A lysine stands out from a helix at this binding site, its long hydrocarbon stem tipped with positive charge. It belongs to the target, a Macro domain-containing protein from jawed vertebrates, and the binder is a nanobody. Every structure and outcome here is a computed prediction, with no binding measurement behind it.

Target sequence: DISSMNEKITYVKGDLFACPKTDSLAHCISEDCRMGAGIAVLFKKKFGGVQELLNQQKKSGEVAVLKRDGRYIYYLITKKRASHKPTYENLQKSLEAMKSHCLKNGVTDLSMPRQGNPGS

Starting nanobody: EVQLVESGGRLVRTGGSLRLSCAASGDIFNISIMGWFRQAPGKEREVVAEIRTGSGSTWHADFVKGRFTISRDNAKNTVYLQMNSLKPEDTAVYYCAAMSVKTPTHLRFHWGQGTQVTVSS

Predicted structure:
Amino acid sequence: DISSMNEKITYVKGDLFACPKTDSLAHCISEDCRMGAGIAVLFKKKFGGVQELLNQQKKSGEVAVLKRDGRYIYYLITKKRASHKPTYENLQKSLEAMKSHCLKNGVTDLSMPRQGNPGS
Amino acid sequence: EVQLVESGGRLVRTGGSLRLSCAASGDIFNISIMGWFRQAPGKEREVVAEIRTGSGSTWHADFVKGRFTISRDNAKNTVYLQMNSLKPEDTAVYYCAAMSVKTPTHLRFHWGQGTQVTVSS
Repeated sequence: DISSMNEKITYVKGDLFACPKTDSLAHCISEDCRMGAGIAVLFKKKFGGVQELLNQQKKSGEVAVLKRDGRYIYYLITKKRASHKPTYENLQKSLEAMKSHCLKNGVTDLSMPRQGNPGS
Repeated sequence: EVQLVESGGRLVRTGGSLRLSCAASGDIFNISIMGWFRQAPGKEREVVAEIRTGSGSTWHADFVKGRFTISRDNAKNTVYLQMNSLKPEDTAVYYCAAMSVKTPTHLRFHWGQGTQVTVSS
């Protein structure tokens, strides 16, 4: 479906490239760090670091972090495997861990490209 | 624009008490969390306590539980940190911080300039 494909490309491109380059960024991934679909593909392409993330051994409800170009890229761990569905509890826990890291480390602006999670 | 102004820091003796205040002004309608952080010379900044402006839920770091209490004036965007049983290791610059939700996908963090608390033996 060309229409669905174009919408997917536009969503991924617009969200990641629309935010200032100085903003720290966040998005959700699974514990296995596959990043095989959606916005996660662009994060993997742009920032790399899959092995660095795996080495952090973060579990659902935690956050993995990369430092890139003077800012932080947050990987909210909301599910065990890529094929699983996240829970609101794990999302909430991951968000709290991220907020704490932001406040501790002097982050001023954080952008979370469209992830489709209501109430986040 | 959000402005945070801390007050109340001063010299106190070990075992003493002190209340810090943080007044938020400006575009305050989007503030969802306010909190207190501290930084001693040569040490990393650390979170002391947080309060959610909507629910009023609070959180306190383990190293201050039972001694410090964060609270908020319901009519104002002013938060307080009541500090009891002060110890010399509580000596630090205390910063007020706030998190505003600019859009569902953009969070902004704001910091005051800090207020010095010194606890003497």

Numbering runs sequentially along each chain rather than following an antibody scheme. At the start, the binder's CDR3 loop pairs backbone to backbone with the target's T108 to M112 stretch. On the neighbouring helix, binder framework residues F37 and W111 rest against target L103, and binder M99 meets the lysine, K99. Each candidate is made from and compared with the parent, the best design so far.

## Candidate 1

Problem: Does A97Y + T105Y + L107N leave predicted binding better or worse than the parent's?

Solution: Far worse. In the parent's CDR3, T105 and L107 form backbone hydrogen bonds with target M112 and L110 respectively, while A97 grazes target L103. The candidate has no reliable pose. Polar asparagine may suit leucine's greasy surroundings poorly, but no substitution is tested alone.

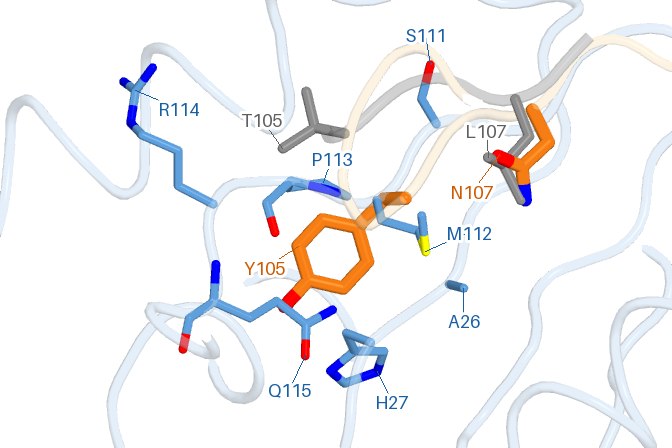
L107N and T105Y overlaid on the parent's pose near target S111, M112 and P113, with old side chains gray, new ones orange and target residues blue. Only one of the repeated predictions is pictured each time, with dashes for its possible hydrogen bonds; the discussion ignores those that don't recur across predictions.

## Candidate 2

Problem: Is I33Y + P104A + F109N expected to make the binder stickier?

Solution: No, much less sticky, and its placement becomes uncertain. The parent's I33 (CDR1) and P104 (CDR3) only brush the target, whereas F109 (CDR3) nestles against target C102, L103, V107 and T108. Trading that ring for a small amide is a plausible, unproven cause.

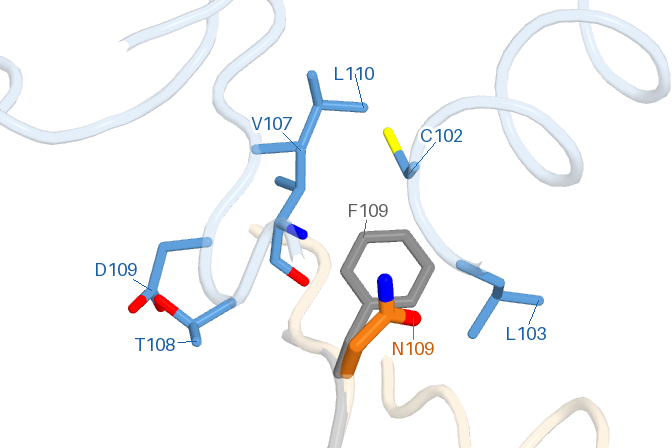
F109N overlaid on the parent's pose near target C102, L103 and V107.

## Candidate 3

Problem: How does T105H + L107Y + F109Y affect the modelled bound state?

Solution: It is greatly destabilised, and no dependable pose emerges. All three binder positions pair with the target's backbone in the parent, and each receives a larger side chain. Added bulk and polar groups may fit badly against target M112, L110 and L103.

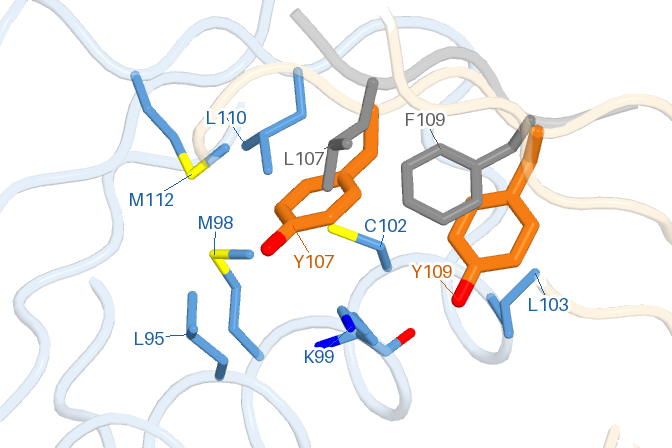
F109Y and L107Y overlaid on the parent's pose near target C102, L103, L110 and M112.

## Candidate 4

Problem: Is predicted binding worse or better with I33Y + M34V?

Solution: Better, and both CDR1 substitutions carry forward. Where binder I33 only skims target K99, Y33 lies against both K99 and L103. Binder E50 also gains a salt bridge to that lysine. Position 34 makes no steady contact before or after, so tyrosine's broad ring is the likelier contributor, though the two are not separated.

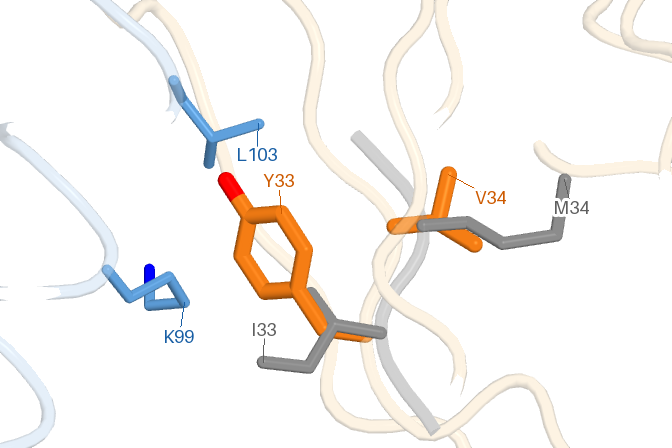
I33Y and M34V with target K99 and L103.

## Candidate 5

Problem: Does M99S do anything to computed binding?

Solution: Yes, it weakens it sharply. In the parent's CDR3, M99 leans on target K99; with serine, the binder cannot be placed confidently. This particular parent may depend on methionine's long nonpolar chain to hold the lysine's stem.

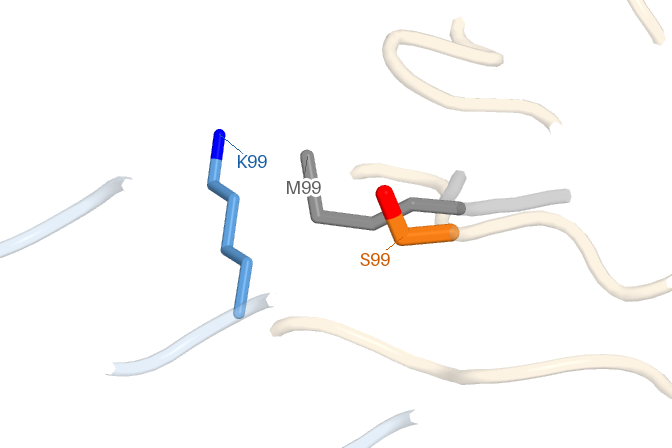
Binder M99S beside target K99.

## Candidate 6

Problem: Is the R52N + M99S candidate expected to bind the target less well than the parent?

Solution: Yes, much weaker binding is predicted. The parent's R52, in CDR2, forms a salt bridge with target E96 but sits near the like charge of target K99. Neutral asparagine should remove both attraction and repulsion, yet this does not rescue M99S, and the pose remains unresolved.

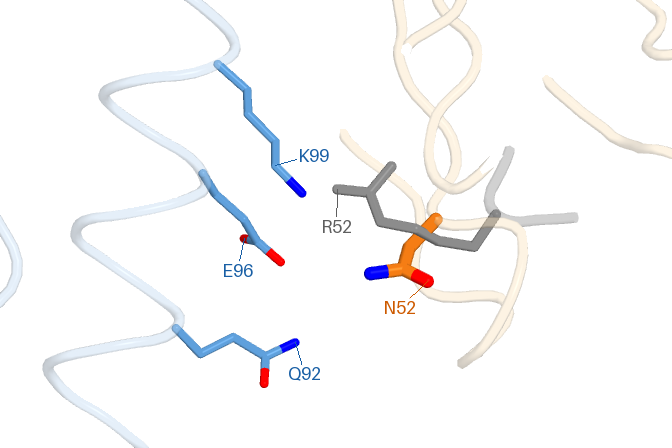
R52N with target Q92, E96 and K99.

## Candidate 7

Problem: Does S32D + R52N + M99S leave predicted binding better or worse?

Solution: Better, and all three join the parent. In CDR1, S32 has no steady contact, but D32 forms a salt bridge with target K99. Binder E50 gives up that lysine and hydrogen-bonds to target S100. Binder N52 hydrogen-bonds to target E96 in place of the old salt bridge, and binder S99 still touches the lysine.

Only S32D distinguishes this from candidate 6, so aspartate makes the difference in this setting, probably by giving the lysine a well-placed opposite charge.

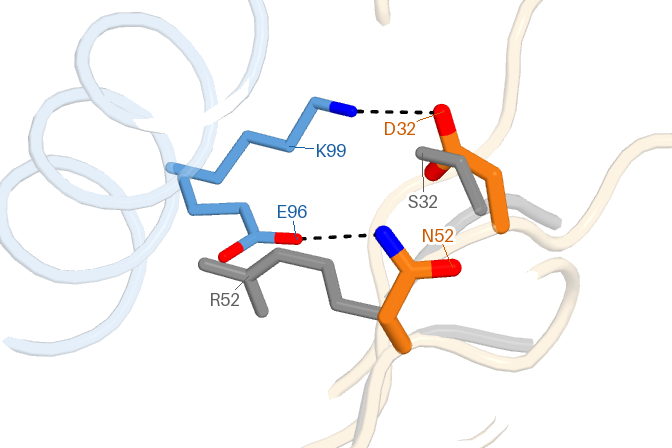
R52N and S32D with target E96 and K99, the old binder overlaid on the new pose.

## Candidate 8

Problem: Does A97V + R108H make the modelled binder stickier?

Solution: No, far less sticky, with no trustworthy pose. The parent's A97 sits against target L103, and its CDR3 residue R108 forms a salt bridge with target D109. Shorter, mostly neutral histidine probably loses that pairing, while valine may crowd the leucine.

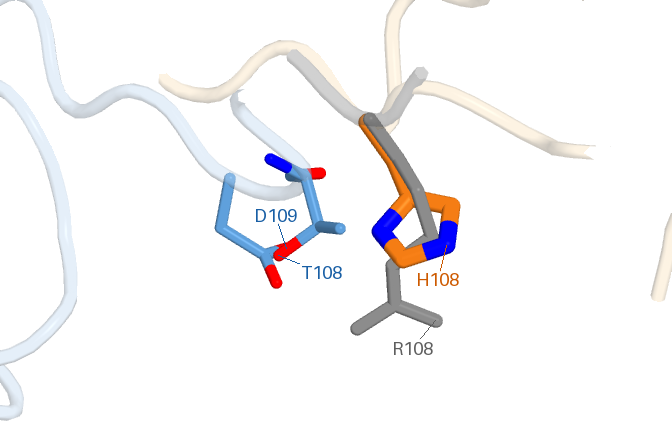
Binder R108H with target T108 and D109.

## Candidate 9

Problem: How would you characterise the predicted impact of E50Y + H106Y + F109V on the bound state?

Solution: It is strongly destabilised. In the parent, E50 (CDR2) and H106 (CDR3) hydrogen-bond to target S100 and D109 respectively, and F109 lies between the target's helix and strand. Tyrosines could disrupt those bonds and valine could leave a gap, but without a settled pose the cause stays open.

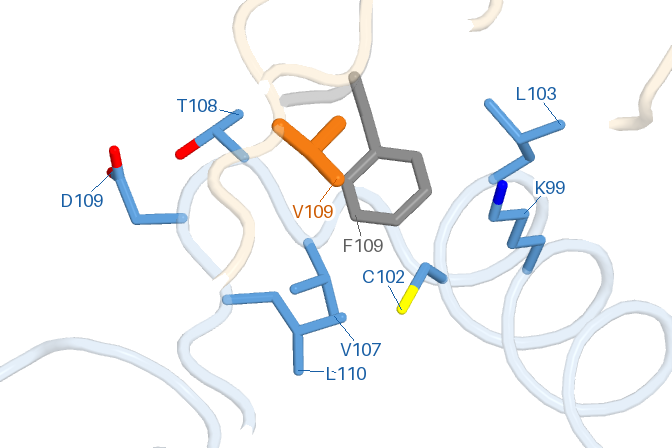
F109V with target C102, L103, V107 and L110.

## Candidate 10

Problem: Is computed binding worse or better with Y33L + V34M?

Solution: Worse. Binder Y33 covers target E96 and K99, whereas L33 reaches only the lysine; position 34 again has no steady contact. Binder W111 gains contacts around target L103, G106 and V107, but these do not compensate. Leucine's smaller surface may be responsible, although the restored methionine could also matter.

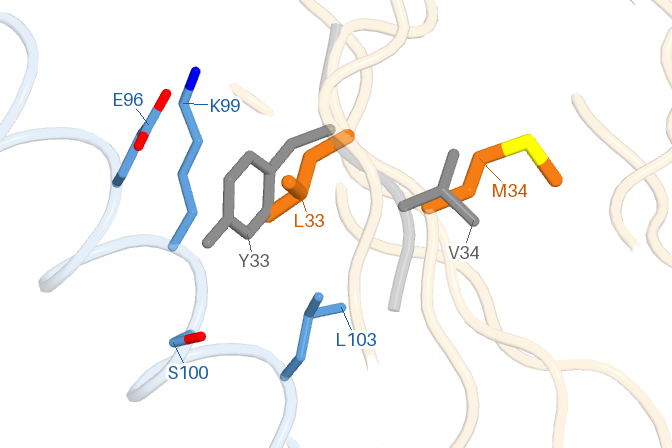
Y33L and V34M with target E96, K99, S100 and L103.

## Candidate 11

Problem: Does P104L change predicted binding at all?

Solution: Yes, it weakens it greatly. Proline and leucine alike only graze target M112, and binder Y33 even gains contact with target L103, so the contacts do not explain the loss. Proline's rigid ring may help shape CDR3.

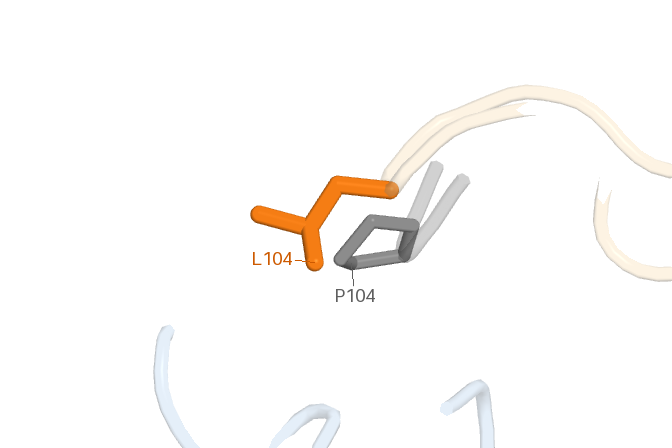
P104L, with no target residue close enough to draw.

## Candidate 12

Problem: Would one expect the T58A candidate to bind less well than the parent?

Solution: No, better binding is expected, and T58A is kept. Neither threonine nor alanine at this CDR2 position contacts the target steadily. Binder Y33 gains contact with target S100, suggesting an indirect adjustment, but the reason is unclear.

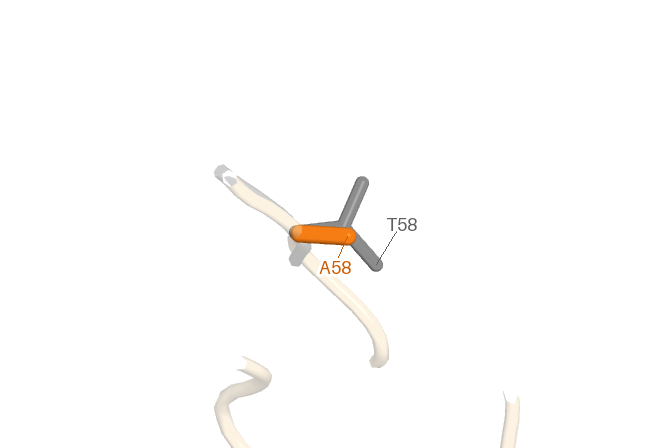
T58A, with no target residue within drawing range.

## Candidate 13

Problem: Does A58T + S99M + V101I leave modelled binding better or worse?

Solution: Far worse, and the binder's position is uncertain. Of these parent residues, only S99 steadily touches the target, at K99. Methionine serves earlier parents but might fit poorly once D32 engages that lysine. Undoing T58A or enlarging V101 in CDR3 could also contribute.

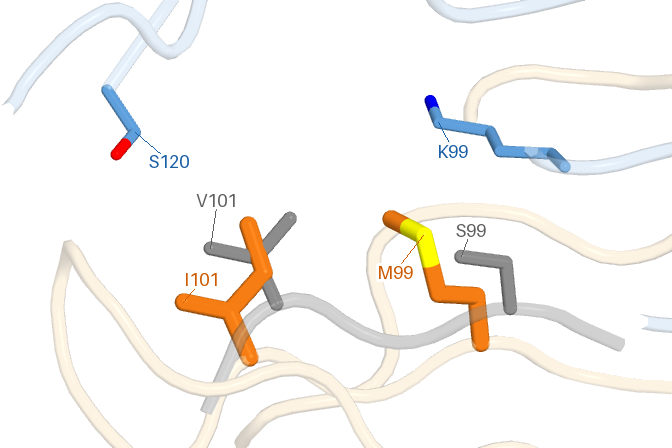
S99M and V101I with target K99 and S120.

## Candidate 14

Problem: Is D32W + T105L + R108Q predicted to make the binder stickier?

Solution: No, much less sticky, without a convincing pose. Neutral residues replace the binder's salt-bridge partners for target K99 and D109, and leucine adds bulk where binder T105 meets target M112 and R114. Lost charge pairing is a reasonable explanation, though the effects cannot be separated.

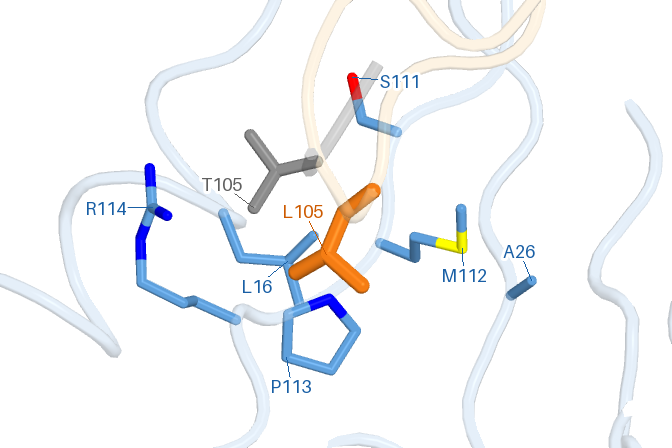
T105L overlaid on the parent's pose near target M112, P113 and R114.

## Candidate 15

Problem: What does P104D + F109T do to the computed bound state?

Solution: It destabilises it severely, leaving no clear pose. The parent's P104 lightly brushes target M112 and R114, and aspartate there may loosen the loop. Small, polar threonine is unlikely to replace binder F109's ring against target C102, L103 and V107. Either change could be costly.

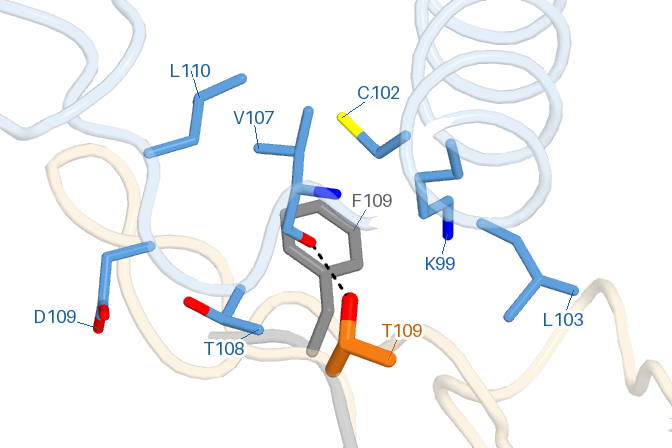
F109T with target C102, L103, V107 and T108.

## Candidate 16

Problem: Is predicted binding worse or better with D32Y + N52S + R108K?

Solution: Much worse. Tyrosine cannot reproduce binder D32's salt bridge to target K99, and serine may fall short of target E96. Lysine keeps binder R108's charge but lacks its forked tip for gripping target D109. With no reliable pose, these remain inferences.

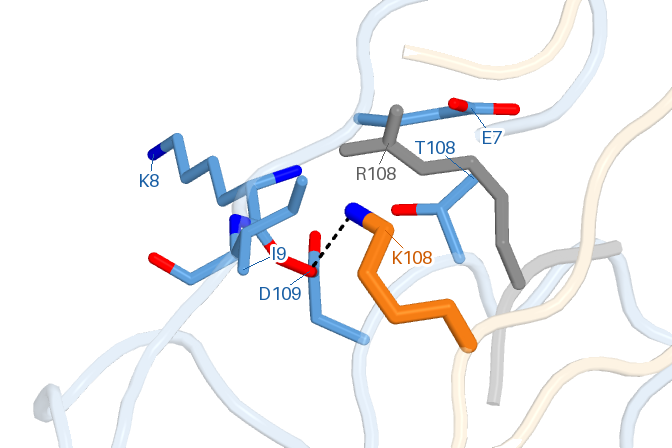
R108K with target E7, K8, T108 and D109.

## Candidate 17

Problem: Does R108Y have any effect on modelled binding?

Solution: Yes, it weakens it greatly, and the binder finds no assured placement. Tyrosine cannot keep arginine's salt bridge with target D109. This lone substitution shows that the position matters, probably through that pairing.

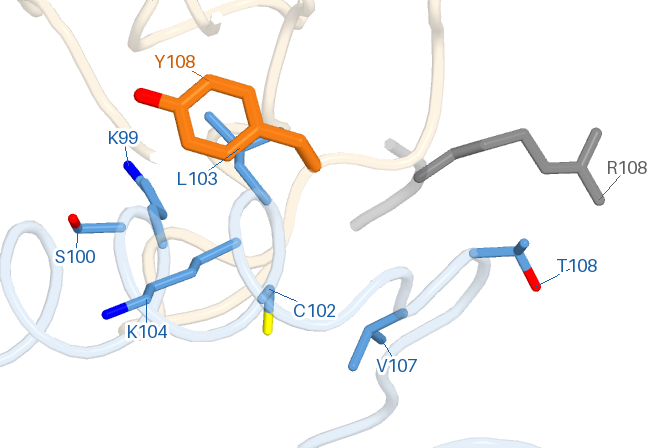
R108Y overlaid on the parent's pose near target L103, V107 and T108.

## What the predictions favor

Candidate 12 is the best overall and is predicted to bind far better than the starting nanobody. It carries S32D + I33Y + M34V + R52N + T58A + M99S.

Final sequence: EVQLVESGGRLVRTGGSLRLSCAASGDIFNIDYVGWFRQAPGKEREVVAEINTGSGSAWHADFVKGRFTISRDNAKNTVYLQMNSLKPEDTAVYYCAASSVKTPTHLRFHWGQGTQVTVSS

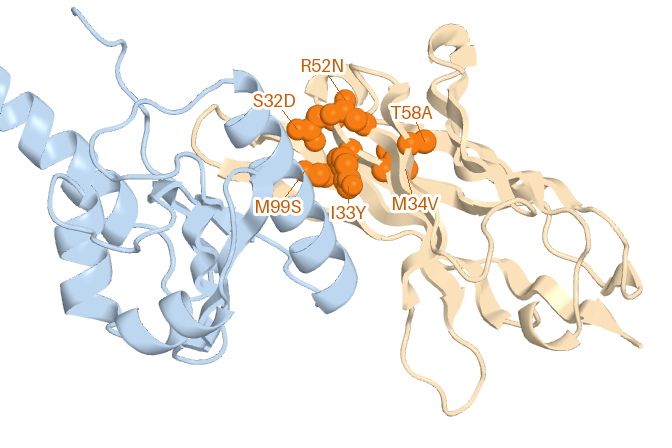
The final complex, with the target pale blue, the binder pale orange and side chains that differ from the start as orange spheres.

Along the target's strand, the predictions favor retaining the binder's CDR3 contacts: T105, L107 and F109 for backbone pairing and close packing, and H106 and R108 for polar bonds to target D109. Leucine suits binder position 107, phenylalanine 109 and arginine 108.

On the helix, they favor surrounding target K99 with an acid at binder position 32 and an aromatic ring at 33. Small S99 and neutral N52 succeed together when D32 is present. Binder N52 and E50 supply hydrogen bonds to target E96 and S100, while framework aromatics F37 and W111 cover target L103. Binder A58 and P104 are favored despite little direct contact.

The changes to avoid, on these predictions, are shortening binder M99 without D32, replacing P104 and giving up either remaining salt bridge. Every candidate altering binder T105, L107 or F109 also fares far worse, though none of those positions is changed alone.